# Reading mutations in a nanobody against an ImmA/IrrE metallo-endopeptidase

The target is an ImmA/IrrE family metallo-endopeptidase from Eubacteriales, or possibly one domain of it. The site is mostly helical, with a few loop residues, and the binder is a 125-residue nanobody. Every structure and binding effect described here is computed, not measured.

Target sequence: MNSDVTIIQSRFHYTEKAYVPNTSNIVVIIDELIKLMEPYFHKQAPTFRLINDIRFEHPETASTYDKIHICCMDTSWSQIAYQFSHEFCHLLIGNPVPQKMRWFEESICELSSLFFMEQLAIVWAKSGILGHPEYAGSFISYCDNRMNSVSNLQNLLDVSDPSSNIWVHAVSECYDRNFNLQIAKLLLPIFRKYPALWETVPLLSRLPEDERSLTRYLSYWSILSGESFRQPFVELAETLHCSI

Starting nanobody: QVQLVESGGGSVQAGGSLRLSCAASGYTFGTKYVGWFRQAPGKEREGVAALFKSIDKIYYADSVKGRFTVSLDNAKNTVYLQMNSLKPEDTALYYCAALKNDGGGGGDPDELYYWGQGTQVTVSA

Predicted complex (target, then binder):
Amino acid sequence: MNSDVTIIQSRFHYTEKAYVPNTSNIVVIIDELIKLMEPYFHKQAPTFRLINDIRFEHPETASTYDKIHICCMDTSWSQIAYQFSHEFCHLLIGNPVPQKMRWFEESICELSSLFFMEQLAIVWAKSGILGHPEYAGSFISYCDNRMNSVSNLQNLLDVSDPSSNIWVHAVSECYDRNFNLQIAKLLLPIFRKYPALWETVPLLSRLPEDERSLTRYLSYWSILSGESFRQPFVELAETLHCSI
Amino acid sequence: QVQLVESGGGSVQAGGSLRLSCAASGYTFGTKYVGWFRQAPGKEREGVAALFKSIDKIYYADSVKGRFTVSLDNAKNTVYLQMNSLKPEDTALYYCAALKNDGGGGGDPDELYYWGQGTQVTVSA
């Protein structure tokens, strides 16, 4: 019966398209994630629209970089955080990533969900947000369940070989969520060790359009990021079986 | 079926120590989240310490950091809270909570955790 519920915040305009009882809880979680994520990226997103509708097939960041869709029930705080962290990462990148690296962008955004839900759990445990400090455990368990839902990649990762079936698949099927999550799992230890890497993520949109290999893309990303990031990029590249 | 039972509370002078225990029946610690919480009269429940087993991290509220320590004894299926250098403001009902096996997906927060009944800690000046 009722039309949309709209909540105006300084950072985003929230719209609930399919009525849910406790929309204010969603806004609190989103506010905490914005405060948490932007300092890592060294970037403040422009004001955006956030639309939640449980009938959406999947979450999405609009190609205009001014709107995010999520599809969550108001009681599913972990799902809200997971979906928003992924989509907000796209928004913080803020420009199209080269076609051959869109799978990598999706993998980094999946990693964003894993990494920032860990950080959110820490904040939540200390502060008792929404009166439920214990919910911190649910954020971690949600991520564990997601990571356990896919197999670990084998020690031989052919995504570094531009003639491999894996590379060809990655380039042509950039929305393979299982593959993207497998890559995210591989990269999570690197970003835990070097969290400053998050500030280099928006530079993915400045990579050349048509490089021949992942190794070349990672080399460019390292150069764009600057010499102080050389060691983190060497380790990141080695994890992906690339030598830069 | 699942019960968490806290023990080890009591009265102590400021500067003293207590060790709280949370013993479980029908539930096995060591694979998921467990936390220690407290509630003083007239105040909201607050988190004291959290054990995130899957990421091998323990987190403490700023007010207790350096004074309280969480540990797990798998053989006794018991989680402990060692409380040192106690202050009058630590006076509260202390209880533990553990995440249900299916609690990581969402739902009403009151339905995701098992809770103990609590043990009273009183710290006199």

Numbering runs sequentially along each chain, without an antibody scheme. At the start, the binder's second recognition loop, CDR2, covers a nonpolar patch formed by target Ala121, Ile122, Ala125, Ala136 and Ile140, and reaches target Asp144. Its CDR3 meets target Glu134, Tyr135 and Ser138, along with Thr75, Trp77 and His132. CDR1 and the framework add contacts around target Glu134. Each candidate is made from the current lead, the best design so far, and compared with it.

## 1. G104M

Is G104M predicted to be deleterious to binding?

Result: Yes, severely. Binder Gly104 only grazes target Ser138, Ser141 and Tyr142, among others, yet with methionine no reliable binding arrangement emerges. The loop may lack room for a side chain here, or may need a backbone shape that glycine allows.

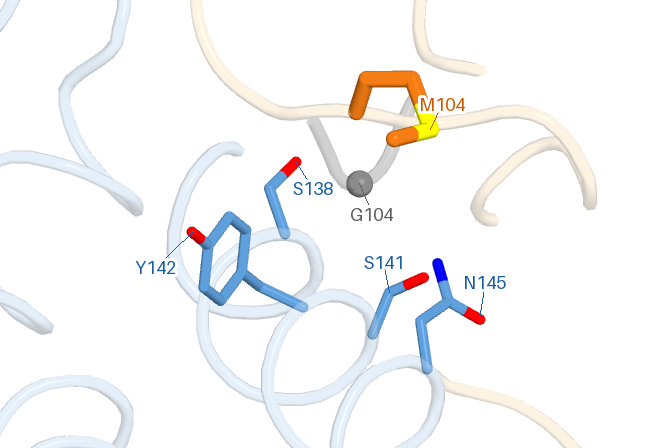
G104M near target Ser138, Ser141, Tyr142 and Asn145, with the old side chain gray, the new one orange and target residues blue. Each close-up shows one of several predicted models, with close polar atoms joined by dashes; the discussion ignores those that don't recur across predictions.

## 2. S54G+L112A

Suppose someone swaps in S54G+L112A. Would that be an upgrade for predicted binding?

Result: No, a large downgrade. Binder Ser54 hydrogen-bonds to target Asp144, and binder Leu112 rests against target Tyr135. With both trimmed, the nanobody cannot be placed with confidence. Either lost side chain could be responsible.

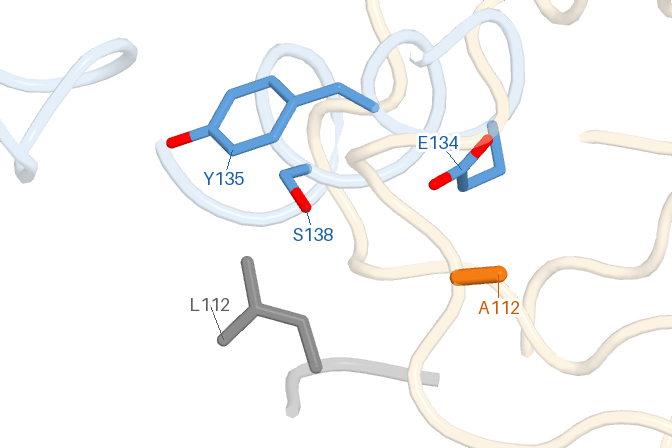
L112A beside target Glu134, Tyr135 and Ser138, with the variant laid onto the earlier design's pose.

## 3. D110G+Y113H

Does D110G+Y113H give better computed affinity than the current lead has?

Result: No, poorer. Removing binder Asp110 takes a negative charge away from target Glu134, which should help in principle. But binder His113 keeps only the tyrosine's packing and backbone hydrogen bond with Glu134, losing target Tyr135 and Ser138. Contacts also shift elsewhere. The shorter ring may cost more than the charge relief repays, though the two mutations are not separated.

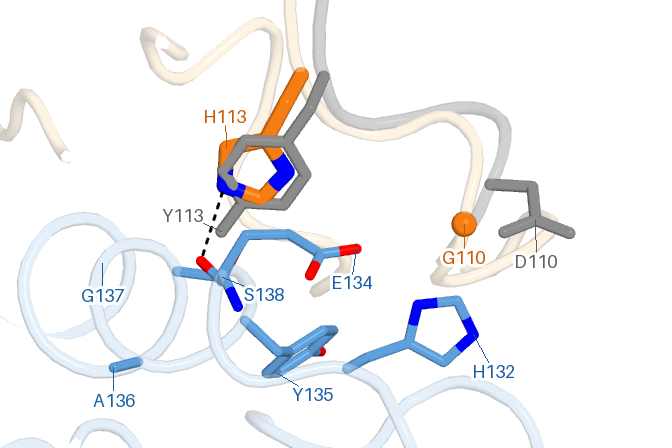
D110G+Y113H with target His132, Glu134, Tyr135 and Ser138.

## 4. K53L

Does modelled binding survive K53L intact?

Result: Yes, and it improves. Neither lysine nor leucine at this CDR2 position makes a lasting contact with the target, so the contacts do not explain the gain. K53L is carried forward in the new lead.

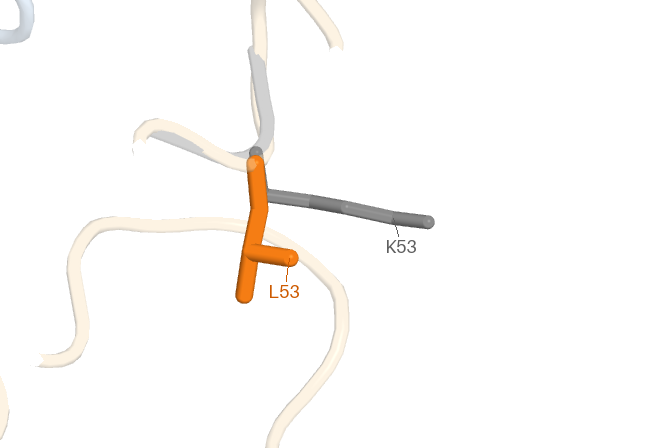
K53L, with no target residue close enough to be drawn.

## 5. Y113W

Is Y113W expected to be deleterious to binding?

Result: Yes, strongly. Binder Tyr113 hydrogen-bonds to the backbone of target Glu134 and Ser138, and to the Ser138 side chain. Tryptophan still lies against target Glu134 and Tyr135 and adds Gly137, but makes none of those bonds. Aromatic packing apparently cannot replace the polar contacts that tyrosine supplies.

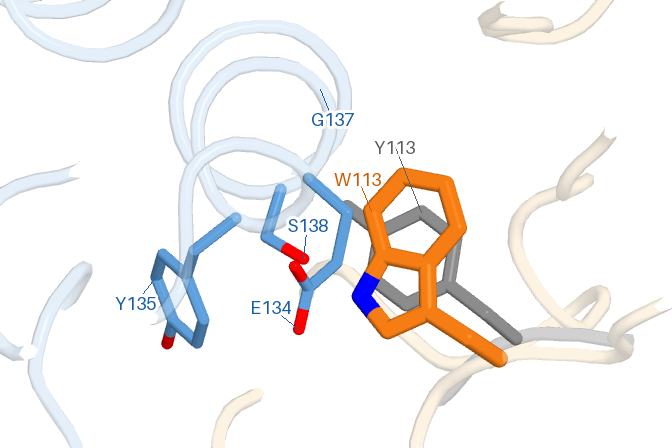
Y113W with target Glu134, Tyr135, Gly137 and Ser138.

## 6. L99F

Suppose L99F goes into CDR3. Is that an upgrade for computed binding?

Result: No, a steep downgrade. Binder Leu99 brushes target Gly137, Ser138 and Ser141, and the phenylalanine candidate has no dependable docking position. Those small residues leave the helix backbone near the surface, where a rigid ring may not fit.

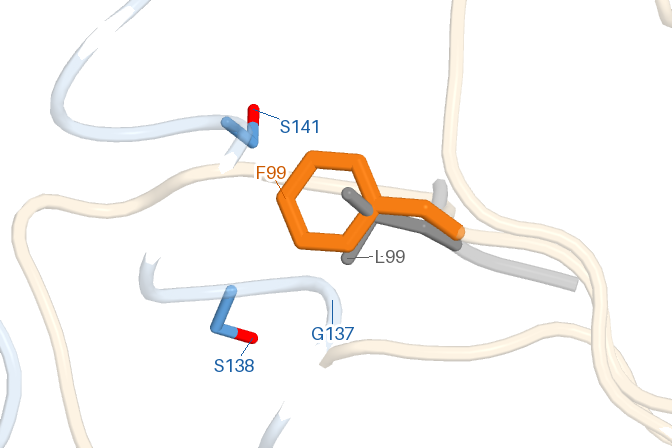
L99F with target Gly137, Ser138 and Ser141.

## 7. S54R+L112M

Does S54R+L112M give better predicted affinity than the current lead has?

Result: No, far poorer. Arginine might seem a natural partner for target Asp144, which binder Ser54 hydrogen-bonds to, and methionine a mild substitute for binder Leu112 against target Tyr135. Yet the complex becomes too uncertain to read new contacts from, and neither mutation can be blamed alone.

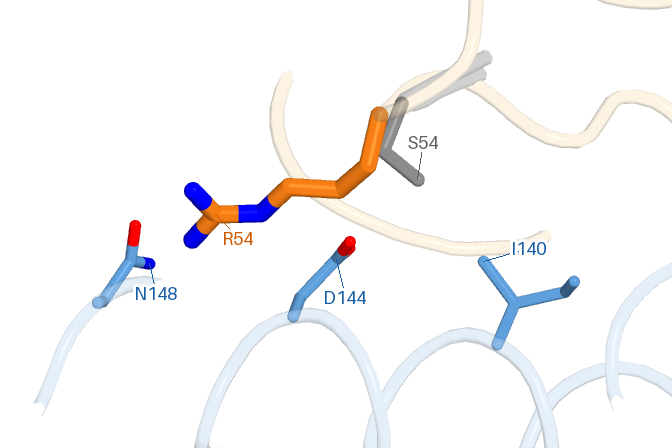
S54R with target Ile140, Asp144 and Asn148.

## 8. S54L

Does predicted binding come through S54L intact?

Result: Yes, and it strengthens. Binder position 54 gives up its hydrogen bond to target Asp144 and instead nestles against Ile140, Ser141 and Asp144 on that helix. An exposed hydrogen bond competes with water, so covering more of the nonpolar patch is plausibly the better bargain. The current lead now carries K53L+S54L.

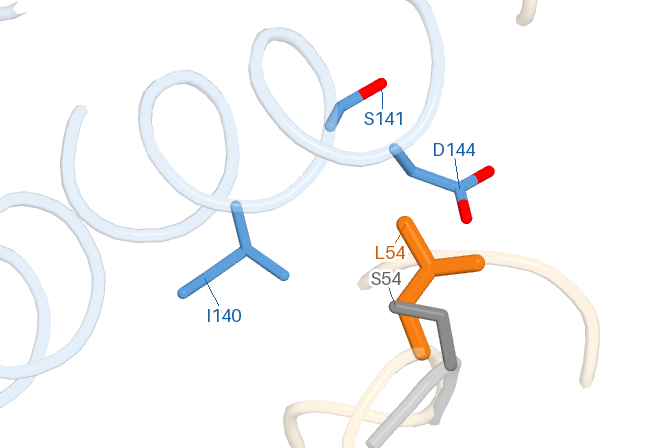
S54L with target Ile140, Ser141 and Asp144.

## 9. F52L+L54F

Is F52L+L54F deleterious to modelled binding?

Result: Yes, very much so. In the lead, binder Phe52 spans target Ala121, Ala125, Ala136, Gly137 and Ile140, with binder Leu54 also touching Ile140. Exchanging the two side chains preserves composition but leaves no trustworthy arrangement. Where the bulk sits evidently matters, beyond how hydrophobic the loop is.

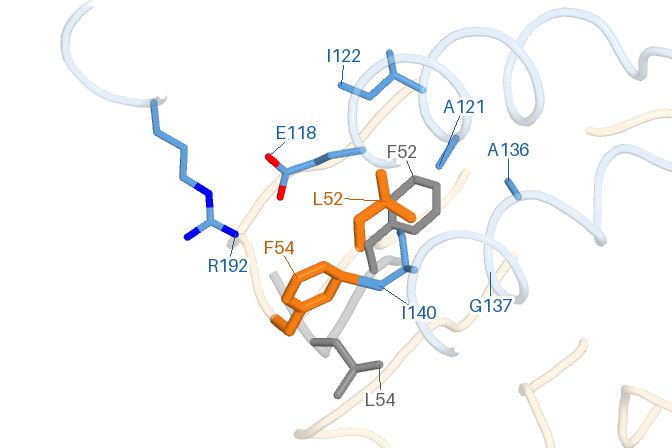
F52L+L54F with target residues including Ala121, Ile122, Ala136, Gly137 and Ile140.

## 10. G106L

Suppose someone swaps in G106L. Would predicted binding get an upgrade?

Result: No, more of a wash. Binder Gly106 in CDR3 scarcely reaches target Tyr142, while leucine leans on both Tyr142 and target Gln79. There is room for a side chain, but the added contact brings no clear benefit, and the lead is unchanged.

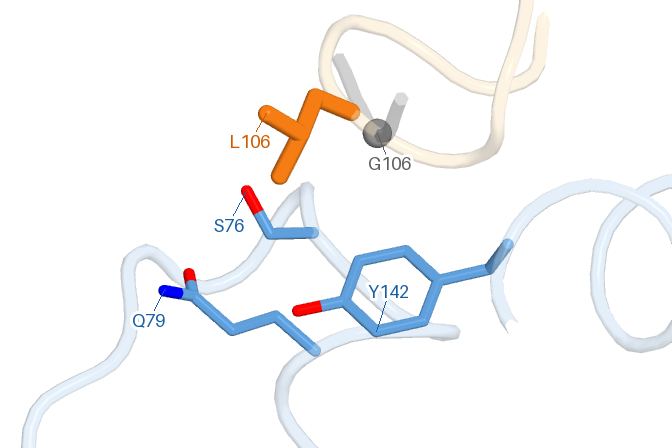
G106L with target Ser76, Gln79 and Tyr142.

## 11. L54I

Does L54I give better expected affinity than the current lead has?

Result: No, about equal. Isoleucine touches target Ile140, Ser141 and Asp144 just as leucine does. This spot seems to accept a medium aliphatic side chain with either branching pattern. The lead keeps Leu54.

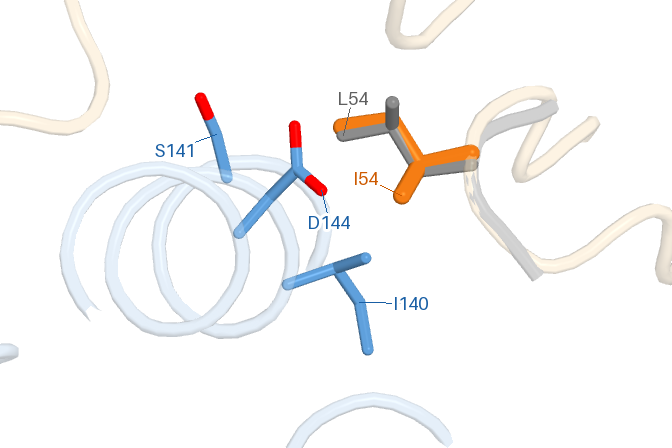
L54I with target Ile140, Ser141 and Asp144.

## 12. P109G

Does computed binding survive P109G intact?

Result: No, it weakens. Binder Pro109 sits among target Thr75, Trp77, His132 and Tyr135. Glycine holds none of these contacts, and the hydrogen bond from binder Asp110 to target His132 also disappears. Proline probably both fills this aromatic niche and stiffens CDR3.

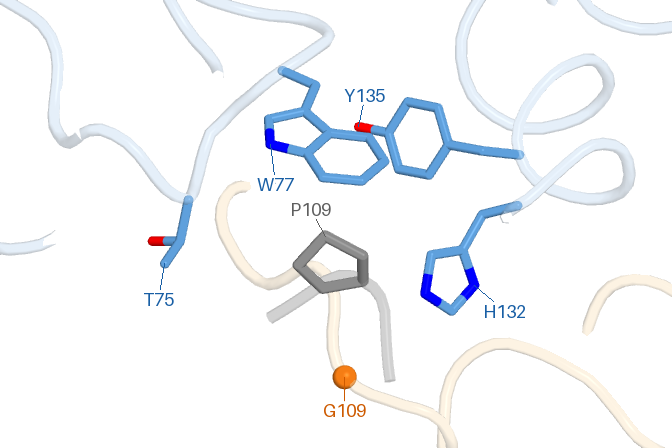
P109G with target Thr75, Trp77, His132 and Tyr135.

## 13. K57R+G106L

Is K57R+G106L predicted to be deleterious to binding?

Result: No; it is advantageous. Binder Lys57 has no persistent target contact, whereas arginine lies against target Ile122. Binder Leu106 touches target Gln79 and makes a backbone hydrogen bond to target Ser76, while binder Phe52 trades target Ala121 for Ile122. Since G106L alone is neutral on the same lead, the gain seems to need Arg57, by itself or together with Leu106. Both mutations join the lead.

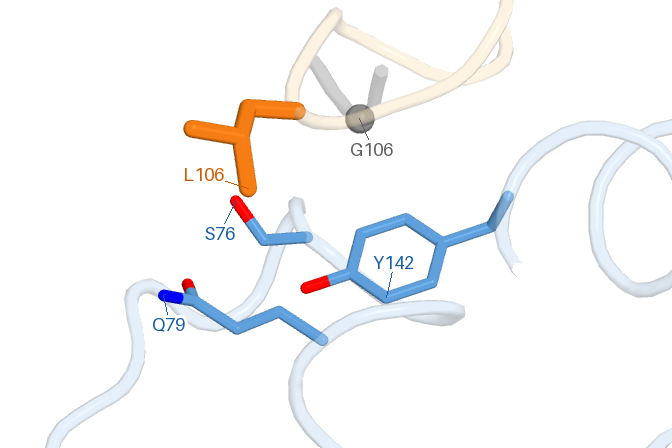
G106L with target Ser76, Gln79 and Tyr142.

## 14. Y59W

Suppose Y59W goes into CDR2. Is that an upgrade for modelled binding?

Result: No, roughly a tie. Binder Tyr59 rests on target Ala125 and Lys126, and tryptophan keeps both while reaching Ile122. Either aromatic ring seems adequate on this helix, and the lead retains tyrosine.

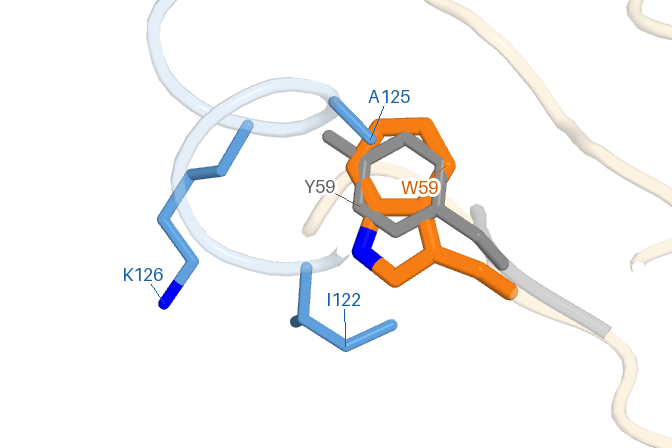
Y59W with target Ile122, Ala125 and Lys126.

## 15. R57Y

Does R57Y give better computed affinity than the current lead has?

Result: No, much poorer. Tyrosine still touches target Ile122, but the interface changes around it. Binder Asp62 loses its salt bridge to target Lys126, and binder Leu106 its hydrogen bond to target Ser76. Binder Phe52 trades target Ile122 for Ala121 and Ala125, and binder Tyr59 gains a bond to the Ala125 backbone. The ring may nudge the whole nanobody into a less favorable seat.

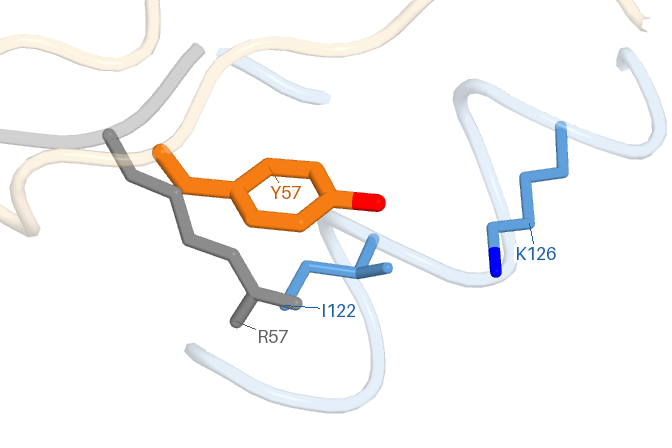
R57Y with target Ile122 and Lys126.

## 16. I55F

Does predicted binding survive I55F intact?

Result: No, it weakens sharply. Binder Ile55 meets nonpolar target Ile140, whereas phenylalanine lands on charged Asp144. Binder Phe52 loses target Ile122 and Ala136, and binder Lys32 loses its hydrogen bond to target Ser141. New contacts, including salt bridges from binder Arg57 to target Glu118 and Asp144, do not compensate. The larger side chain appears to displace CDR2 on its patch.

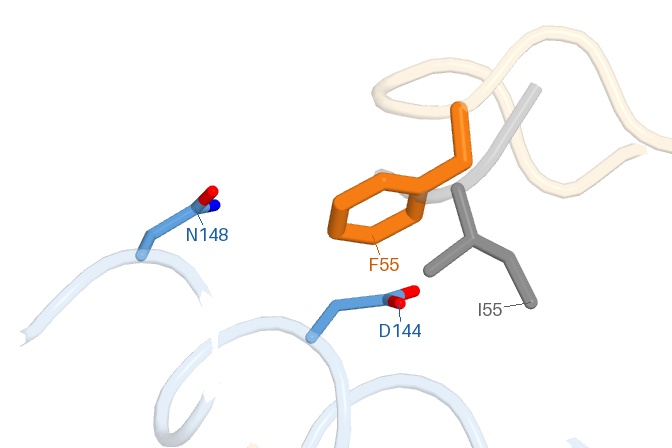
I55F with target Asp144 and Asn148, with the old binder laid onto the new pose.

## 17. F52L

Is F52L on its own expected to be deleterious to binding?

Result: Yes, heavily. Binder Phe52 covers target Ile122, Ala136, Gly137 and Ile140, but leucine keeps no stable hold on the target. The salt bridge from binder Asp62 to target Lys126 goes too. Leucine probably lacks the reach and breadth for this patch. That could also account for candidate 9, leaving the effect of L54F unknown.

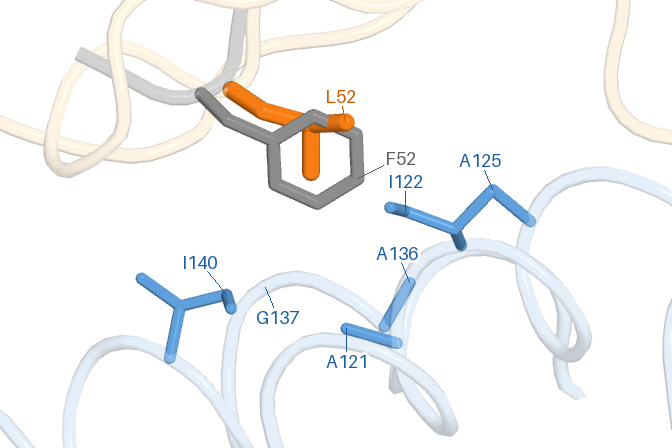
F52L with target Ala121, Ile122, Ala125, Ala136, Gly137 and Ile140.

## What this target wants from a binder

The best design is candidate 13, carrying K53L+S54L+K57R+G106L. Its predicted binding is far better than that of the starting nanobody, and its interface is modelled with confidence.

Final sequence: QVQLVESGGGSVQAGGSLRLSCAASGYTFGTKYVGWFRQAPGKEREGVAALFLLIDRIYYADSVKGRFTVSLDNAKNTVYLQMNSLKPEDTALYYCAALKNDGGGLGDPDELYYWGQGTQVTVSA

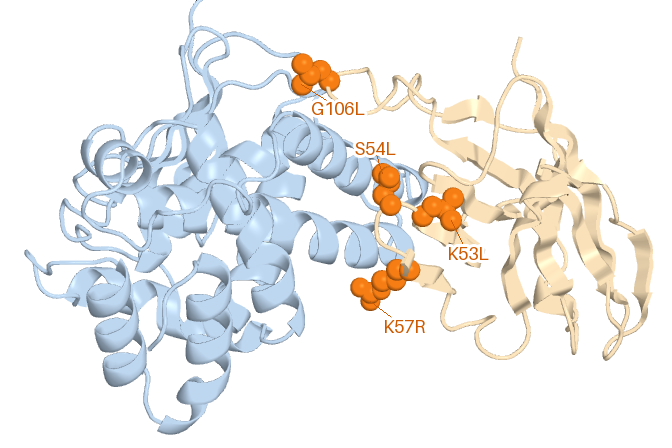
The whole final complex, with the target pale blue, the binder pale orange and side chains that differ from the start as orange spheres.

The predictions favor a closely fitted hydrophobic CDR2 over target Ile122 and Ile140. In the binder, that means phenylalanine at 52, leucine or isoleucine at 54, and isoleucine at 55. Arginine is favored at 57, at least alongside Leu106, while 59 accepts tyrosine or tryptophan. Leucine at 53 helps for reasons the contacts do not reveal.

In CDR3, they favor binder Tyr113 for its hydrogen bonds to target Glu134 and Ser138, and binder Pro109 against target Trp77 and Tyr135. Binder Leu99 and Gly104 are best kept despite their light contacts. Keeping binder Leu112 is prudent, although it is only ever changed together with position 54.

The predictions argue against shrinking binder positions 52 or 109, giving up the hydrogen bonds at 113, or introducing phenylalanine at 55 or 99, tyrosine at 57 or methionine at 104. Extra contact alone does not reliably improve computed binding here: the favored side chains fit their own patch while leaving the rest of the interface seated.